Student: The target is a PBP domain-containing protein from Rheinheimera.

Target sequence: MLVLFSGCWSFMLAKPLHAADFVVVVHKDNRSEITQQLLMQLYLKKTAAFADGKAATLLHLPRSSAEHQQFCLELLNLTAHQYQSYWSRLVFTGNASNLQFANADSILQQVQQNPAAIAYLPADTALSGVRQLGFLRDGQWRDAPVTY

Starting minibinder: SMSPEEMDEAFLNLFKERFRSIVEFFREFGSEKEYRIFKEMYEKLLKVTTIEELRDLLEELREVVIESGIDALSLVDTMFKAYDEHLEEKRRAA

Predicted structure:
């Protein structure tokens, strides 16, 4: 009896604790801070700039990837297809260009080279030469220590 | 100031330019079905010369989107909103 309750207790603690679903990264010289609200506004193109007024270049994992779909659901509460449909309306109204998709290695390279870039990556991505702004876990944003 | 006919011509030209951007969007990022529907509609749009013809084309596009099942009704609604805003702008300028 008690062993079963101890097993259930350990089971509950293990299940809700995973590190993150995504990390969000910028160029190491980009000193912006970001809230979940600003991150959402950037990816919905409701604002074009970081809090300091510098324009943001949004990068996305591949359109057909499970990771892109999960990011759209967790941050925006949209399917990937709904996000593309939303973006098509921005394109029609002249408020956005086409989406930019790249694999994780290409994203890291672009973020390392472009002070305006912002991207999300799977949380298990080996990061080098970029600044981590924070992470998403189960749809919730958390600030992270600055990393290199 | 611009006459109503000049306002219509300018609006039609801009509408055609923006619709071309949508065709390119679906070519790059949409399904084959989405691309085909919007490309065929764009070919008809290039022949449109009046606001009334544009309205008729938008109604046709709406029906095609409904029958095909592609998820583009909100985009079509955005196109109708642009059309309605143009009519209101014309009314205010009169």
């Amino acid at each position: 009896m008690l062993v079963l309750f101890s097993g259930c207790w350990s089971f509950m603690l293990a299940k809700p604790l995973h590190a993150a679903d995504f990390v969000v990264v910028v160029h190491k010289d980009n000193r912006s801070e970001i809230t979940q609200q600003l991150l959402m506004q950037l990816y919905l193109k409701k604002t074009a700039a970081f809090a300091d007024g510098k324009a943001a270049t949004l990068l996305h994992l591949p359109r057909s990837s499970a990771e892109h779909q999960q990011f759209c659901l967790e941050l925006l509460n949209l399917t990937a297809h709904q996000y593309q449909s939303y973006w098509s309306r921005l394109v029609f109204t002249g408020n956005a260009s086409n989406l930019q998709f790249a694999n994780a290695d290409s994203i890291l390279q672009q973020v390392q080279q472009n002070p305006a870039a912002i991207a999300y990556l799977p949380a298990d991505t080996a990061l080098s030469g970029v600044r981590q702004l924070g992470f998403l876990r189960d749809g919730q944003w958390r600030d992270a220590p600055v990393t290199y | 100031s611009m006459s109503p006919e000049e306002m219509d011509e300018a609006f039609l030209n801009l509408f055609k330019e923006r619709f071309r951007s949508i065709v390119e969007f679906f070519r790059e990022f949409g399904s084959e079905k989405e691309y085909r529907i919007f490309k065929e509609m764009y070919e008809k749009l290039l022949k449109v010369t009046t606001i009334e013809e544009l309205r008729d084309l938008l109604e046709e596009l709406r029906e095609v989107v409904i029958e095909s099942g592609i998820d583009a009704l909100s985009l079509v609604d955005t196109m109708f909103k642009a059309y309605d805003e143009h009519l209101e702008e014309k009314r205010r300028a009169a």

Tutor: Every structure and outcome here comes from computational prediction, not from measurement.

Student: What does R18→Y/F25→Y/M79→V do to the starting binder?

Tutor: It is predicted to bind much more weakly. In the starting design, binder R18 hydrogen-bonds to the backbone of target F92 and T93, F25 rests against target Q84 and S88, and M79 meets F92. The variant cannot be placed reliably, so its contacts are unknown. Tyrosine may be unable to reproduce arginine's hydrogen bonds, but any of the mutations could be responsible.

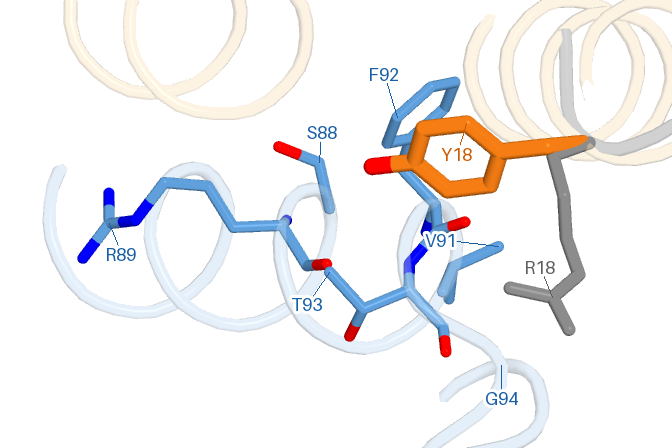
R18→Y is overlaid on the starting pose near target F92, T93 and G94, with the old side chain gray, the new one orange and target residues blue. Here and below, any dashes link polar atoms that lie close in one sampled model; some don't hold up in repeat predictions, and the text doesn't count them.

Student: And I22→R/F29→D/L75→M?

Tutor: Predicted binding is greatly reduced, again without a dependable pose. Binder I22 and L75 normally sit against target S88 and F92, while F29 lies against N98 and F101. Putting charges at 22 and 29 plausibly spoils largely nonpolar contacts, though L75→M may contribute too.

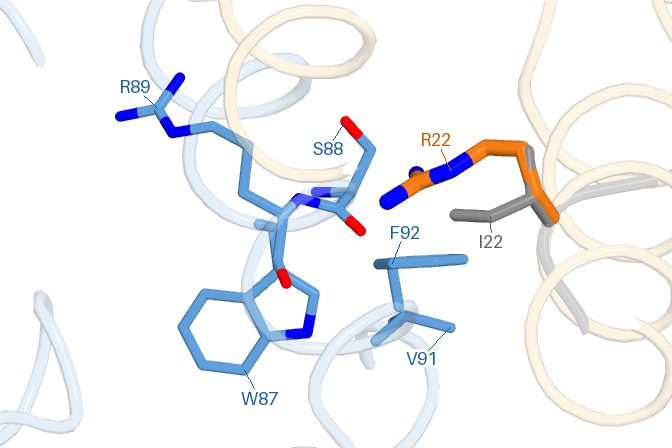
I22→R is overlaid on the starting pose beside target S88, V91 and F92.

Student: What about S31→A alone?

Tutor: Predicted binding is essentially unchanged. S31, in a binder loop, has no consistent target contact, and alanine only grazes target R63 and Q84. Nearby, binder E28 gains a hydrogen bond to N98, and the G30 backbone gains one to R63, without evident benefit. The starting design remains the current lead.

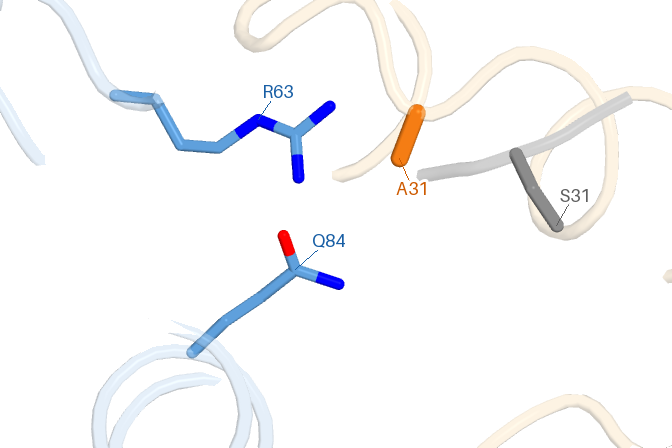
S31→A is shown with target R63 and Q84.

Student: How does F15→I/I22→M/S74→K fare?

Tutor: This variant is predicted to bind more weakly. I15 still reaches target F92, but M22 keeps only F92, losing S88 and V91. Binder S74 hydrogen-bonds to target S85 and R89, whereas K74 merely lies against R89, bringing like charges together. Binder T78 also loses R89. That repulsion or the missing ring at 15 may outweigh the new contacts of binder R18 with T93 and F26 with S88.

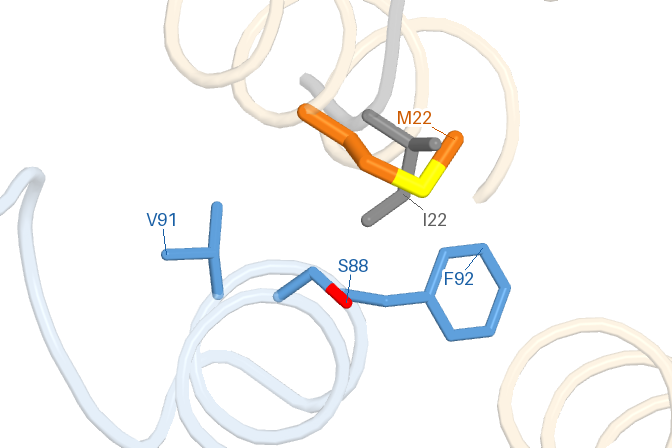
I22→M is shown with target S88, V91 and F92.

Student: What happens with I22→V/F29→M/S74→G?

Tutor: It is predicted to strengthen binding, and becomes the current lead. M29, in the binder's first helix, keeps the backbone hydrogen bond to target R63 and the contact with F101, while trading N98 for L99. Flexible, nonpolar methionine may suit that patch. Hydrogen bonds also appear from binder E28 to N98, E34 to H81, and the D71 backbone to S85.

Meanwhile, V22 retains only F92, G74 gives up serine's hydrogen bonds, and T78 loses R89. Similar losses occur in the previous variant, so they alone cannot explain its result. Smaller side chains might let the helices settle differently, but no single mutation can take the credit.

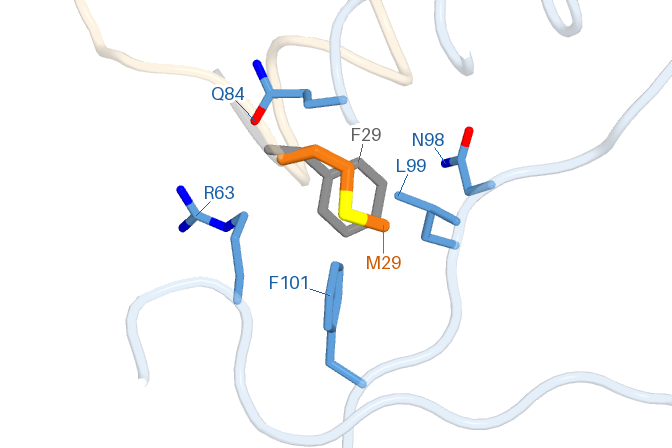
F29→M is shown with target R63, N98, L99 and F101.

Student: What does E53→Q do on that background?

Tutor: Predicted affinity is higher, so it is carried forward. Position 53 lies in the binder's third helix, and neither residue makes a lasting contact with the target. The mutation removes a negative charge, but the contacts do not explain the gain.

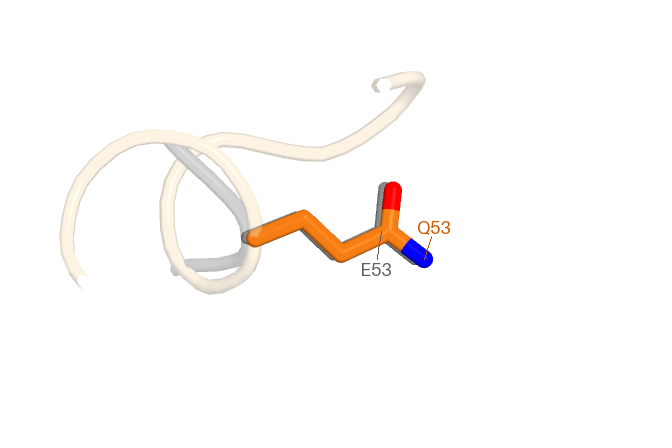
E53→Q is shown with no target residue close enough to draw.

Student: And F15→V/F25→W/D71→N?

Tutor: Predicted affinity is far lower. V15 only brushes target F92, where phenylalanine makes solid contact. W25 meets the same target residues as F25 in the current lead: Q84, W87, S88, V91, N98 and L99. N71 keeps the backbone hydrogen bond to S85 and adds contact with H81, while binder E28 loses its bond to N98. Less coverage of F92 is one possible cause, and tryptophan may fit poorly despite having the same neighbors.

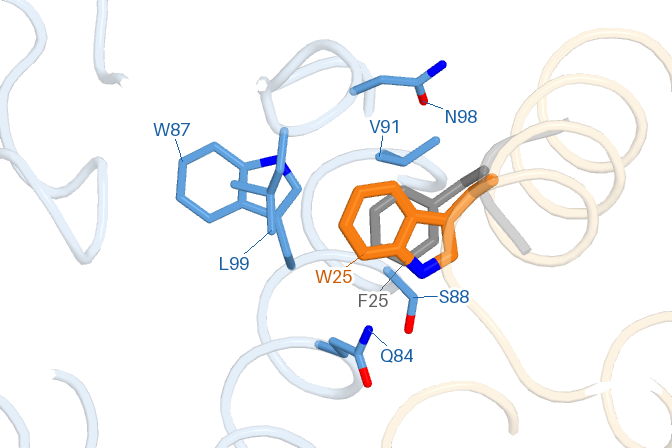
F25→W is shown among target Q84, W87, S88, V91, N98 and L99.

Student: What comes of F25→E/G30→D/L75→N?

Tutor: The variant is predicted to bind far more weakly, and no trustworthy arrangement emerges. Binder F25 loses the ring that lies against target W87, V91 and L99, and L75, which contacts S88, R89 and F92, turns polar. Burying such polar replacements is probably costly. G30 only skims target R63, and aspartate there could also restrict the loop's shape.

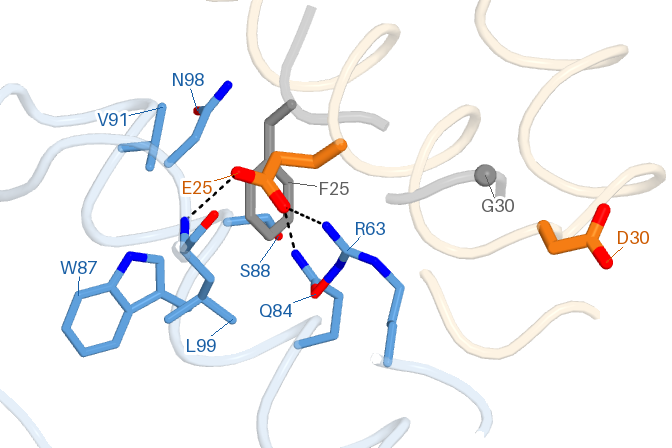
F25→E/G30→D is overlaid on the current lead's pose near target R63, Q84, W87, V91 and L99.

Student: How about F25→Y/F26→M/E28→Y?

Tutor: These mutations are predicted to weaken binding. Y25 adds a hydrogen bond to the backbone of target Q84 but loses L99. M26 hardly reaches S88, which F26 rests against. Y28 gives up glutamate's hydrogen bond to N98 for a glancing contact with R63. The new bond apparently does not repay the losses, although their separate costs are unknown.

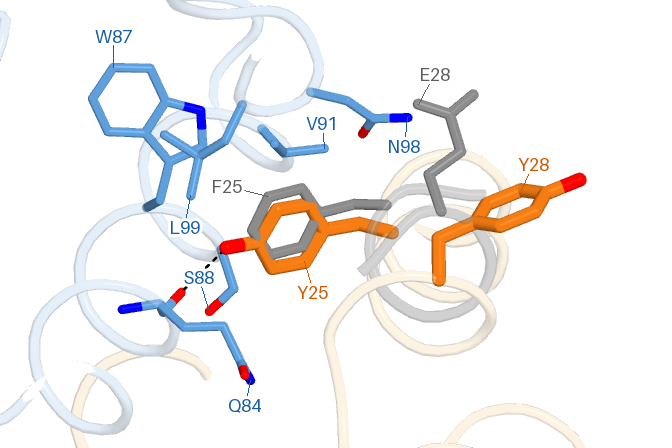
F25→Y/E28→Y is shown with target Q84, W87, S88, N98 and L99.

Student: What is the effect of E34→H?

Tutor: Predicted binding stays about the same, and the current lead stands. E34, in the binder's second helix, hydrogen-bonds to target H81, whereas histidine makes only faint contact with H81 and Q84. The bond from the binder's D71 backbone to S85 also disappears. Neither hydrogen bond seems essential.

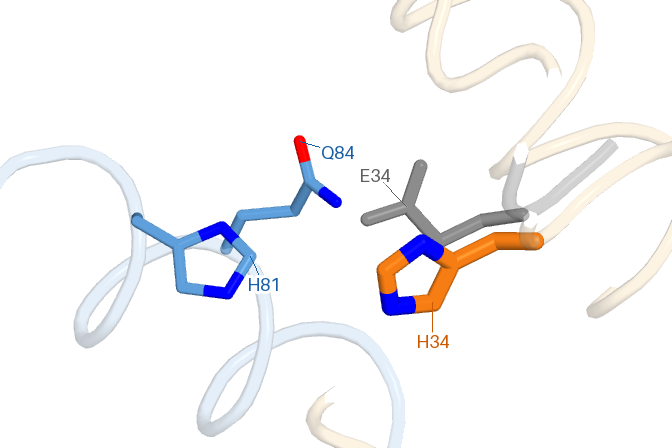
E34→H is shown with target H81 and Q84.

Student: And F19→Y/S31→A/T78→V?

Tutor: Predicted binding is improved, making this the current lead. In the binder's fourth helix, T78 contacts target F92, and V78 reaches both F92 and R89. Swapping a hydroxyl for a methyl may suit the aromatic ring and the nonpolar stretch of arginine's side chain. Y19, like F19, only grazes F92, and A31 loses a hydrogen bond that S31 makes to Q84 in this background. S31→A is neutral in the starting design, so V78 is a tempting explanation, but it is never tested alone.

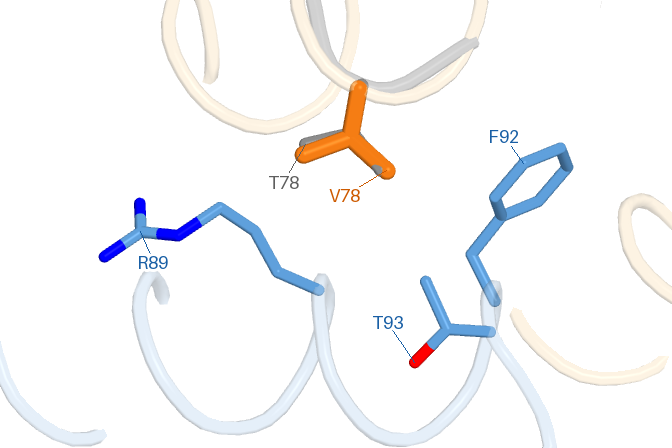
T78→V is shown with target R89, F92 and T93.

Student: What does A82→S change?

Tutor: Predicted affinity holds roughly steady, so the mutation is not kept. Both alanine and serine at this binder position lie just within reach of target F92. The added hydroxyl finds no hydrogen-bond partner on the target.

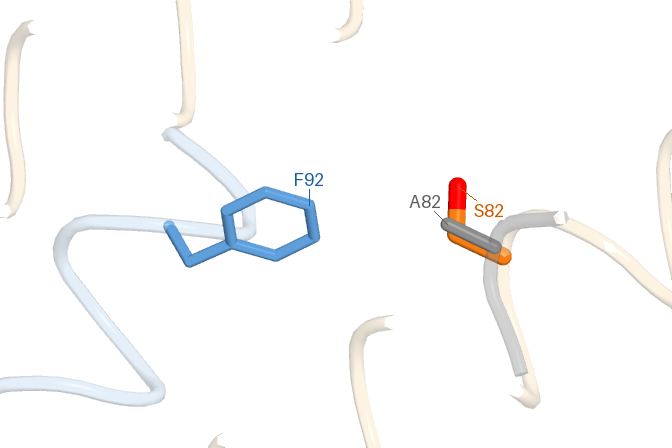
A82→S is shown with target F92.

Student: And S21→A?

Tutor: There is no appreciable change in predicted binding, and the current lead stays. Binder S21 skims target V91, and alanine skims V91 and N98. Such light contact probably leaves little to gain or lose by removing a hydroxyl.

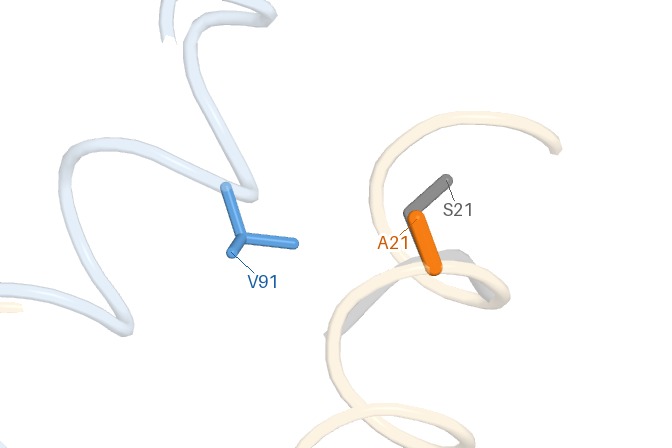
S21→A is shown with target V91.

Student: How does R18→Y/E34→R/A82→M turn out?

Tutor: It is predicted to weaken binding sharply, leaving no credible pose. In the current lead, binder E34 and A82 have only marginal contact with target Q84 and F92, respectively, while R18 hydrogen-bonds to the backbone of F92 and T93. Losing R18 is a natural suspect, though the reversed charge at 34 or extra bulk at 82 could also matter.

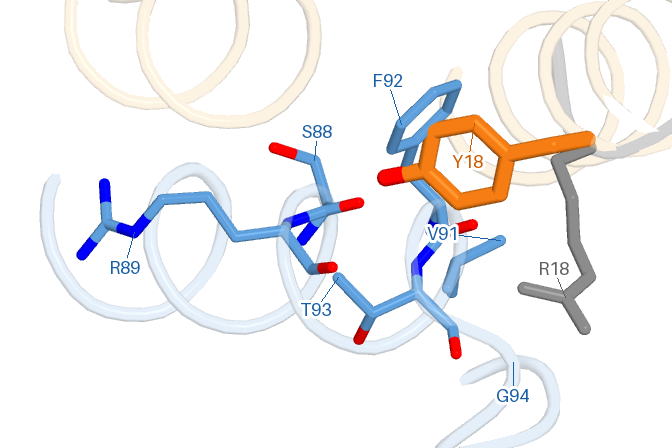
R18→Y is overlaid on the current lead's pose near target F92, T93 and G94.

Student: What about R18→Q/D71→H/L75→R?

Tutor: Predicted binding is greatly reduced, and the variant's position on the target is unresolved. Glutamine is shorter than R18 and uncharged, so it may miss the target backbone. Arginine at 75 would put a positive charge where leucine meets target R89 and F92. D71 bonds to S85 through its backbone, which histidine could in principle preserve. These effects cannot be separated.

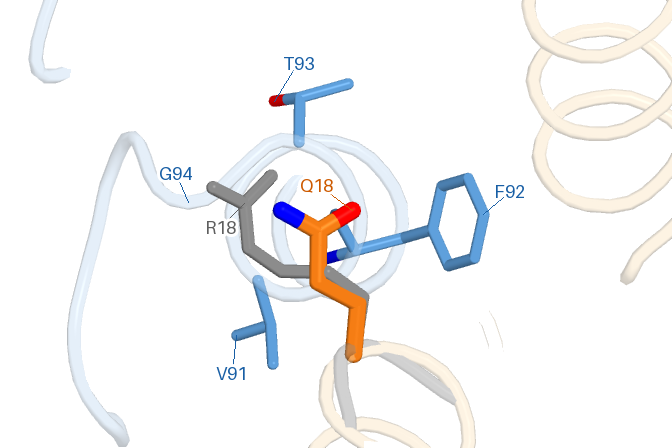
R18→Q is overlaid on the current lead's pose near target V91, F92, T93 and G94.

Student: Which design is best overall?

Tutor: The one carrying F19→Y/I22→V/F29→M/S31→A/E53→Q/S74→G/T78→V. It is predicted to bind much more tightly than the starting design, with a confidently modelled interface.

Final sequence: SMSPEEMDEAFLNLFKERYRSVVEFFREMGAEKEYRIFKEMYEKLLKVTTIEQLRDLLEELREVVIESGIDALGLVDVMFKAYDEHLEEKRRAA

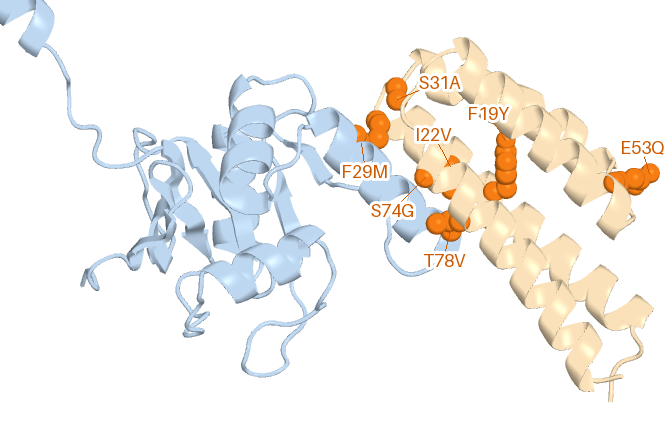
The final complex shows the target in pale blue and the binder in pale orange, with side chains that differ from the start as orange spheres.

Student: So what does this target want from a binder?

Tutor: The predictions favor nonpolar side chains around target F92, supplied by binder F15, V22, L75, V78 and M79. They also favor arginine at binder position 18, bonding to the backbone of F92 and T93. Binder F25 covers the patch around target W87, V91 and L99, with F26 against S88 and M29 reaching L99 and F101. The backbones of binder M29 and D71 bond to target R63 and S85. Glycine is accommodated at binder position 74, and glutamine is preferred over glutamate at 53 for reasons the contacts do not reveal, while the small changes at 21 and 82 matter little.

The predictions argue against replacing binder R18, F25 or L75, shrinking F15, putting charges at 22 or 29, and placing a positive side chain beside target R89. Each of those warnings comes from combined mutations, so it is an inference about the individual position.